The target is a YokE-like PH domain-containing protein from Bacilli, possibly just one domain of it.

Target sequence: MLISKSMINHFTRSFSDEDTVICYADSQTLSGASNKAILIMNHSTLHILFFNVTLSKVIQQVELSFTDFHDETFSNNPFALSSTWSFYIGKSKWRFRIMKKILTLGDMQKEFIIRIQEKIR

Starting minibinder sequence: GIENVTEDELEMYIGDAIDLAEQIEMAREMGILEEFVKENRFNIKRLIAVIEVYGVNNRYARAYRILKEALEKFQ

All structures and binding effects here are computed rather than measured, and may be mistaken.

## Mutant 1: D16A/I32W

For D16A/I32W, predicted affinity is far lower than for the starting design. The binder's Asp16, on helix 1, forms a salt bridge with target Arg97 and hydrogen bonds to Ser82 and the backbone of Leu81 and Ser82. Alanine's side chain can do none of this, and the mutant has no reliable placement. Binder Ile32 has no steady target contact, making D16A the likelier cause.

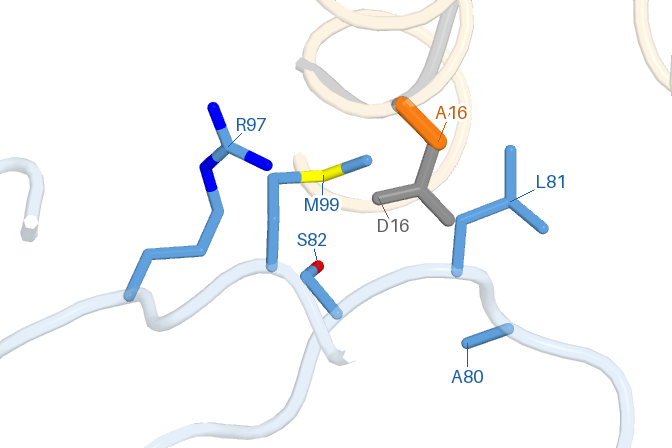
D16A laid onto the starting pose, with the old side chain gray, the new one orange, and target residues including Leu81, Ser82 and Arg97 blue. Here and below, any dashes link polar atoms that lie close in one sampled model; the text counts only contacts that most of the models share.

## Mutant 2: D16Y

Modelled binding for D16Y seems far weaker than for the starting design. This time Asp16 changes alone, and that is enough to leave the binding mode uncertain. Tyrosine can form hydrogen bonds, but it is bulky and neutral. The site beside target Ser82 and Arg97 appears to need a short, acidic side chain.

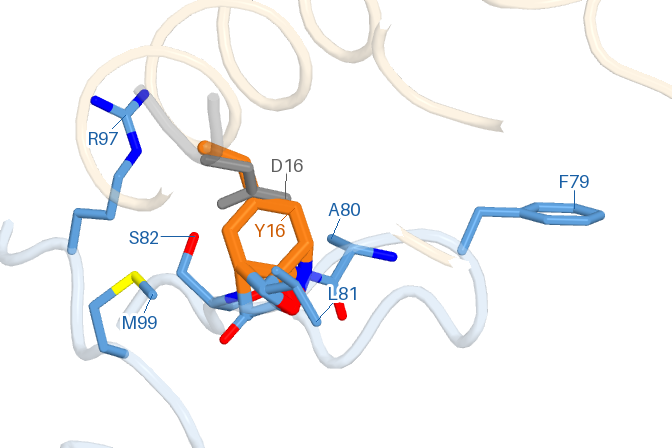
D16Y beside target Leu81, Ser82 and Arg97.

## Mutant 3: G15D

With G15D, predicted binding is preserved. The binder's Gly15 only grazes target Arg97, whereas aspartate rests against it and forms a salt bridge. The attraction may be offset by the cost of pulling water away from both charges. Glycine stays.

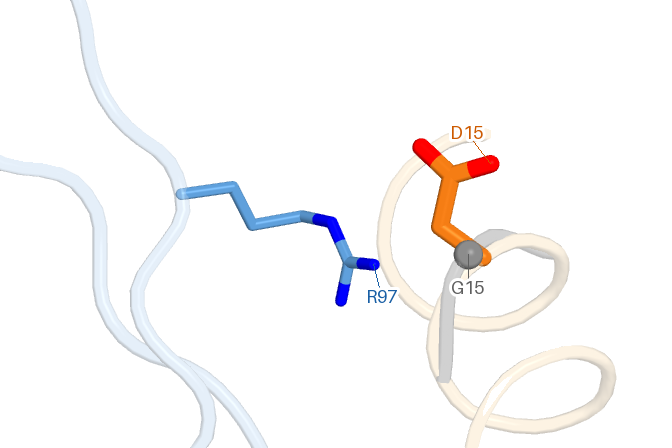
G15D next to target Arg97.

## Mutant 4: A27F

The model suggests that A27F leaves affinity far lower than before. The binder's Ala27, further along helix 1, lies just within reach of target Leu103. With phenylalanine there, no convincing complex emerges, perhaps because the gap fits a methyl group but not a ring.

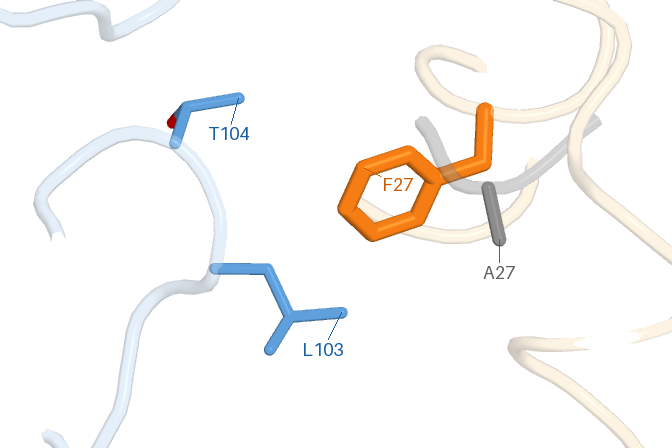
A27F near target Leu103 and Thr104.

## Mutant 5: M12Q

For M12Q, predicted affinity is far higher than for the starting design. The binder's Met12 leans against target Ala80. Glutamine keeps that contact and adds hydrogen bonds to target Ser82, including its backbone, while binder Asp16 gives up its own bond to that backbone.

The two side chains have similar reach, so the gain probably comes from the amide satisfying polar groups on the target's strand. This mutant becomes the best design so far.

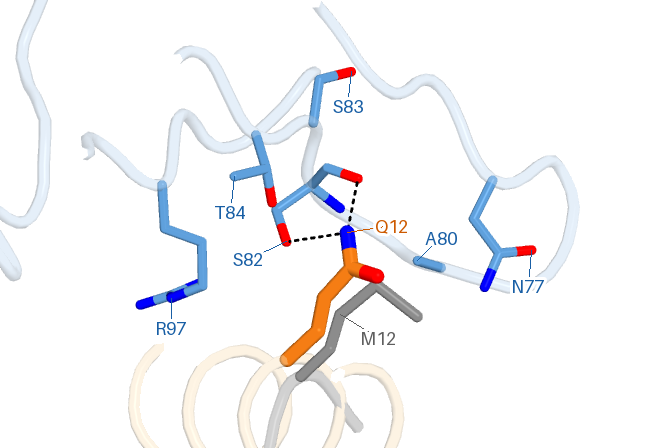
M12Q among target Ala80, Ser82 and Thr84.

## Mutant 6: D8Y

Computed binding strength for D8Y seems level with the best design so far. The binder's Asp8 hardly reaches target Arg95. Tyrosine lies against both Arg95 and Thr84 and hydrogen bonds to the latter. These extra contacts bring no clear benefit, and the replacement is not kept.

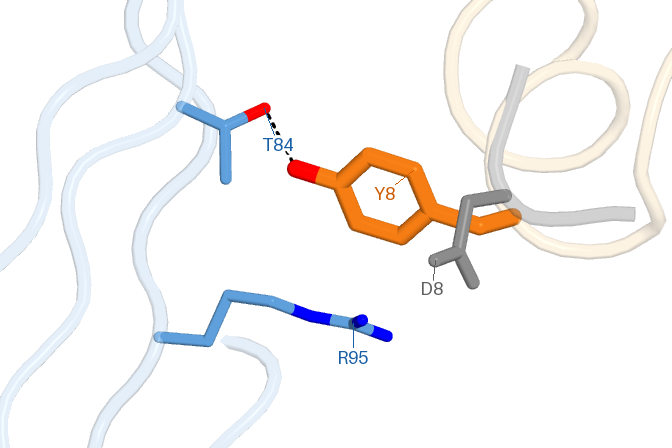
D8Y with target Thr84 and Arg95.

## Mutant 7: Y13A/D16K/E29P

With Y13A/D16K/E29P, predicted binding is greatly diminished, and the binder has no settled position. Each replacement could contribute. Alanine removes binder Tyr13's hydrogen bond to target Asn77 and its contact with Ala80. Lysine puts a positive charge where Asp16 paired with target Arg97. Binder Glu29 only brushes target Leu2, but proline there could distort helix 1.

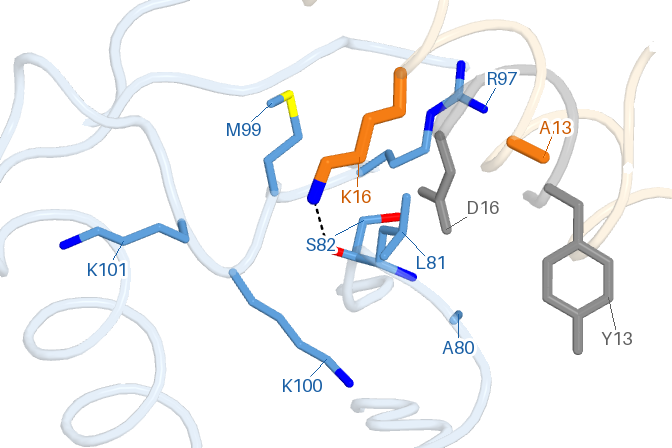
D16K and Y13A, with target residues including Ala80, Ser82 and Arg97.

## Mutant 8: M26W/E29L

The model suggests that M26W/E29L lowers affinity sharply. The binder's Met26 nestles against target Leu2, Ile102 and Thr104, while its Glu29 is peripheral. The mutant cannot be placed reliably. A rigid tryptophan may be too large for a space that flexible methionine fits, though E29L could share the blame.

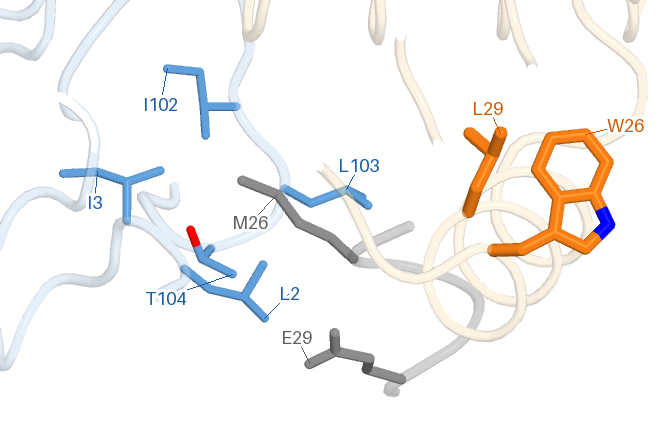
M26W/E29L laid onto the earlier pose, near target Leu2, Ile102 and Thr104.

## Mutant 9: L47F

For L47F, expected affinity is similar to that of the best design so far. On binder helix 2, Leu47 scarcely meets target Leu81, and phenylalanine closes the gap. Binder Asp16 also regains its bond to the backbone of target Ser82. Other binder residues already cover Leu81, which may be why more packing adds little. Leu47 stays.

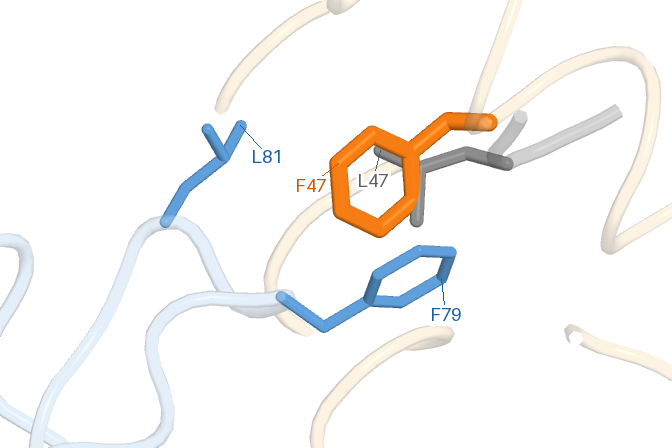
L47F beside target Phe79 and Leu81.

## Mutant 10: G15D/D16S/E29Y

Predicted binding for G15D/D16S/E29Y seems far weaker than for the best design so far. Before the change, binder Gly15 hydrogen bonds through its backbone to target Arg97, Asp16 supplies a salt bridge to it, and Glu29 contributes little. Afterwards there is no dependable pose. G15D was tolerated alone in the starting design, so suspicion falls mainly on D16S. An aspartate next door apparently cannot stand in for Asp16.

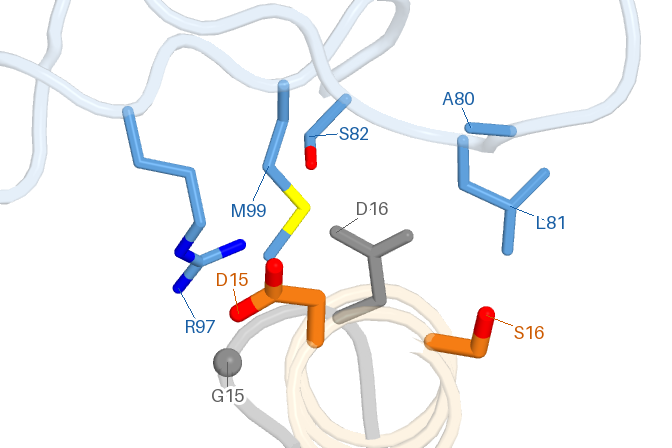
D16S and G15D near target Leu81, Ser82 and Arg97.

## Mutant 11: L20F/M26T

With L20F/M26T, modelled binding holds steady. Phenylalanine at binder position 20 contacts target Leu81, just as leucine does. Threonine at 26 keeps methionine's contact with target Leu2 but loses Ile102 and Thr104. Elsewhere, binder Leu47 settles against Leu81, and Asp16 bonds to the backbone of target Ser82. Methionine's reach looks dispensable, unless these changes compensate for it. Neither replacement is carried forward.

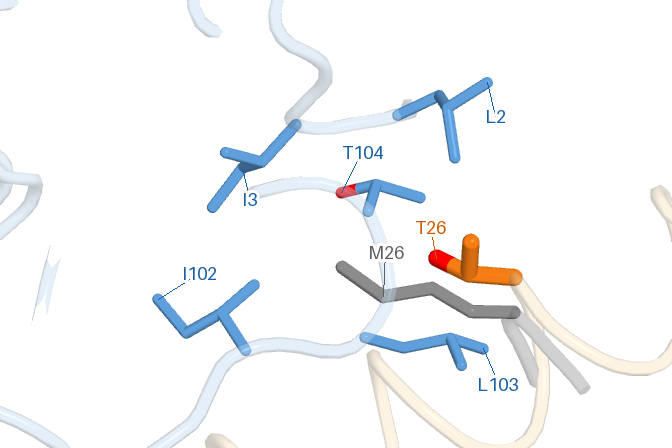
M26T among target Leu2, Ile102 and Thr104.

## Mutant 12: E9M/Q12A/F36Y

The model suggests that E9M/Q12A/F36Y leaves affinity much lower than before. Binder position 9 still only skims target Asn77, and position 36 still rests on target Leu103. Alanine at 12, however, loses glutamine's bonds to target Ser82 and its contact with Ala80, leaving a faint touch on Arg97. Binder Gln23 also loses its bond to the backbone of target Lys101. Q12A is the likeliest cause, though it is not isolated here.

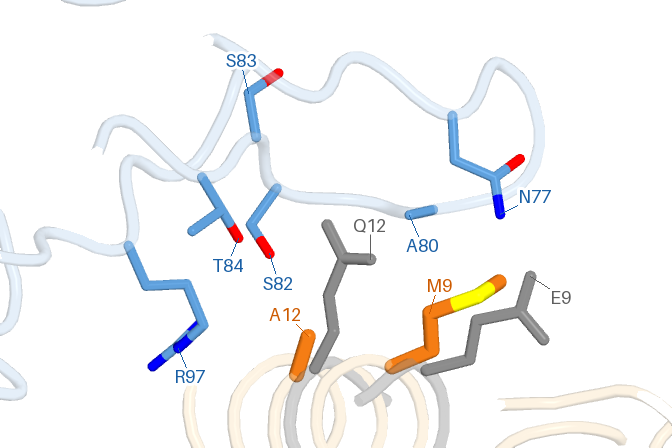
Q12A and E9M with target Asn77, Ala80, Ser82 and Arg97.

## Mutant 13: A27F/F36M/L47W

For A27F/F36M/L47W, computed affinity is far below that of the best design so far, and the complex is poorly defined. Binder Ala27 and Phe36 both sit by target Leu103, and binder Leu47 lies near target Leu81. A27F was very damaging alone and could account for the drop, so we learn little about the other two replacements.

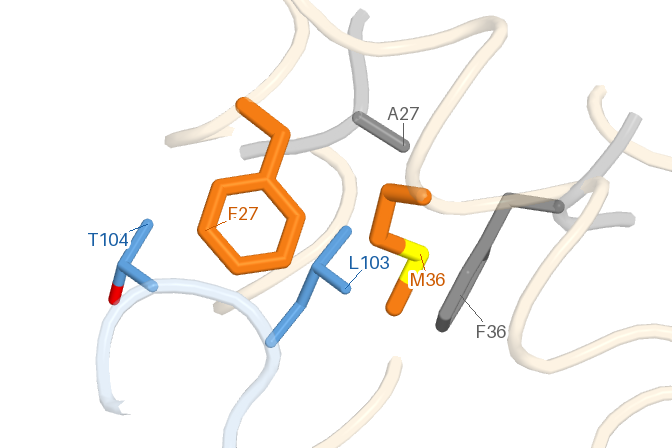
A27F and F36M near target Leu103 and Thr104.

## Mutant 14: Q23Y/R46Y

Modelled binding for Q23Y/R46Y looks much weaker than for the best design so far. Binder Gln23 hydrogen bonds to the backbone of target Lys101 and Leu103, and tyrosine trades this for packing against Leu2, Met99 and Ile102. At binder position 46, tyrosine keeps arginine's contact with target Phe79 but loses the bond to its backbone.

New contacts elsewhere, such as binder Phe42 against Phe79, do not rescue the mutant. Covering these target loops without satisfying their backbone groups is plausibly a poor trade, and either replacement could be responsible.

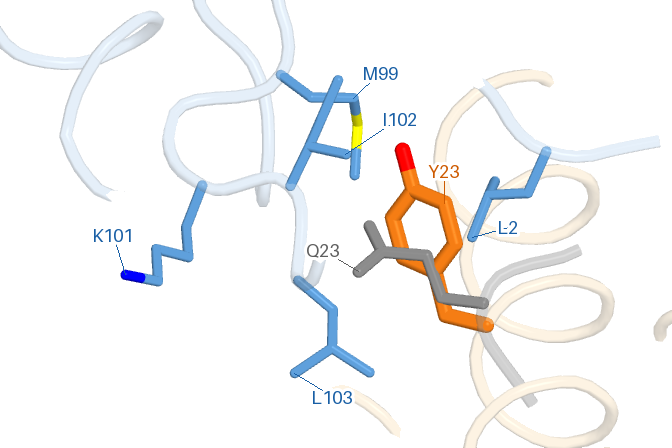
Q23Y among target Leu2, Met99, Lys101, Ile102 and Leu103.

## Mutant 15: M26V/N43H

With M26V/N43H, predicted binding is enhanced. Valine at binder position 26 swaps methionine's close packing for glancing contacts with target Leu2, Leu103 and Thr104. Histidine at 43, on helix 2, lies against target Leu81 as asparagine did. Binder Gln12 shifts from target Ala80 toward Thr84 and Arg97, and binder Tyr13 loses its contacts with target Asn77 and Ala80.

These contacts do not readily explain the gain, and neither replacement can take sole credit. Both go forward in the best design so far.

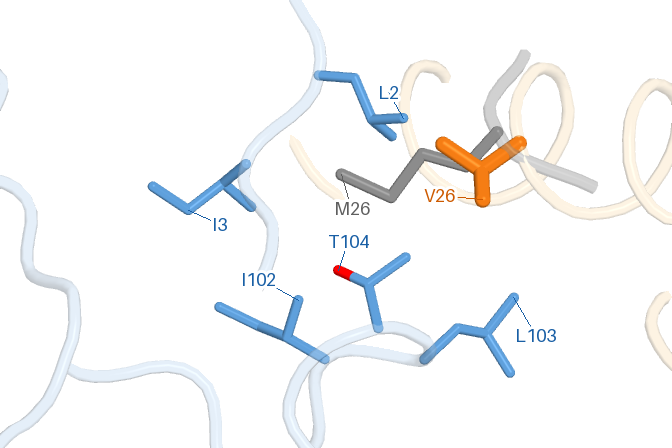
M26V beside target Leu2, Ile102, Leu103 and Thr104.

## Mutant 16: V5L/D19S/Y60T

The model suggests that V5L/D19S/Y60T leaves affinity higher than before. Binder positions 5, in a loop, and 60, on helix 3, have no steady target contact either way. Serine at 19 replaces aspartate's salt bridge to target Arg97 with a hydrogen bond and stays against Met99. Binder Phe42 also gains contact with target Phe79.

In the starting design, Asp19 sits close to the target's Asp26, so a neutral serine may relieve repulsion. The other two replacements could still contribute indirectly, and all three are kept.

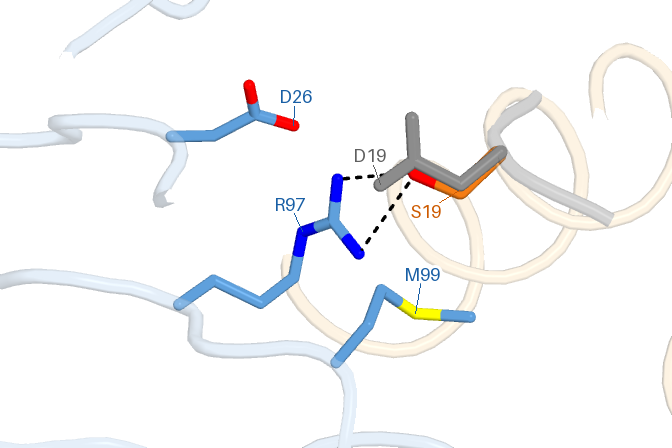
D19S with target Asp26, Arg97 and Met99.

## Mutant 17: D8T/Q12L

For D8T/Q12L, predicted affinity is lower than for the best design so far. Binder Asp8 now rests against target Arg95, which threonine hardly reaches. Leucine at 12 contacts target Arg97 but gives up glutamine's hydrogen bonds to Ser82 and its packing against Thr84. This fits a preference for an amide at 12, although D8T may add to the loss. Neither replacement is kept.

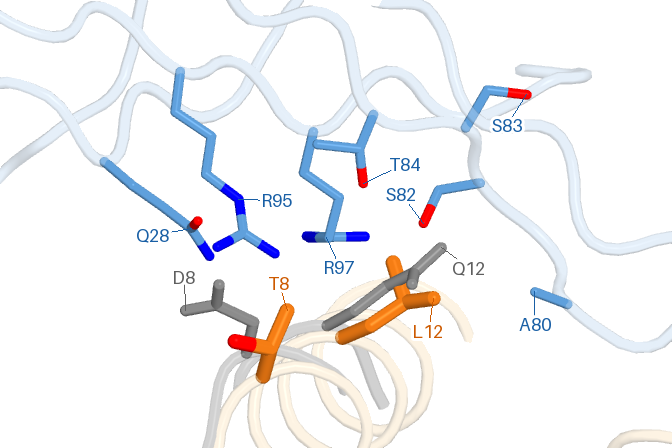
Q12L and D8T near target Ser82, Thr84, Arg95 and Arg97.

## What this target wants

The best design overall is mutant 16, which differs from the start by V5L/M12Q/D19S/M26V/N43H/Y60T. It is predicted to bind far better than the start, with a confidently modelled interface.

Final sequence: GIENLTEDELEQYIGDAISLAEQIEVAREMGILEEFVKENRFHIKRLIAVIEVYGVNNRTARAYRILKEALEKFQ

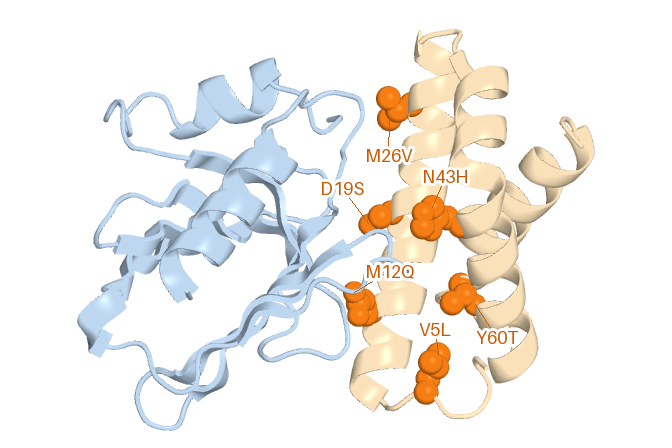
The final complex, with the target pale blue, the binder pale orange and the side chains that differ from the start as orange spheres.

The predictions favor well-placed polar side chains along binder helix 1. The clearest cases are Asp16, linking target Leu81, Ser82 and Arg97, and Gln12, bonding to Ser82. With less direct evidence, they favor Gln23 against the backbone of target Leu103 and a small, neutral Ser19 by target Arg97. In the final model, binder Tyr13 again bonds to target Asn77, and binder Glu22 pairs with target Lys36.

Around this polar core, the favored design covers the target's hydrophobic loop residues. Binder Leu20 and His43 meet Leu81, Phe42 meets Phe79, Ile32 and Phe36 meet Leu103, and a compact Val26 meets Leu2.

The predictions argue against replacing Asp16, making position 12 nonpolar, or putting a large ring at 27, and more tentatively at 23 or 26. Simply adding contacts, as at binder positions 8, 15 and 47, brings no clear predicted gain.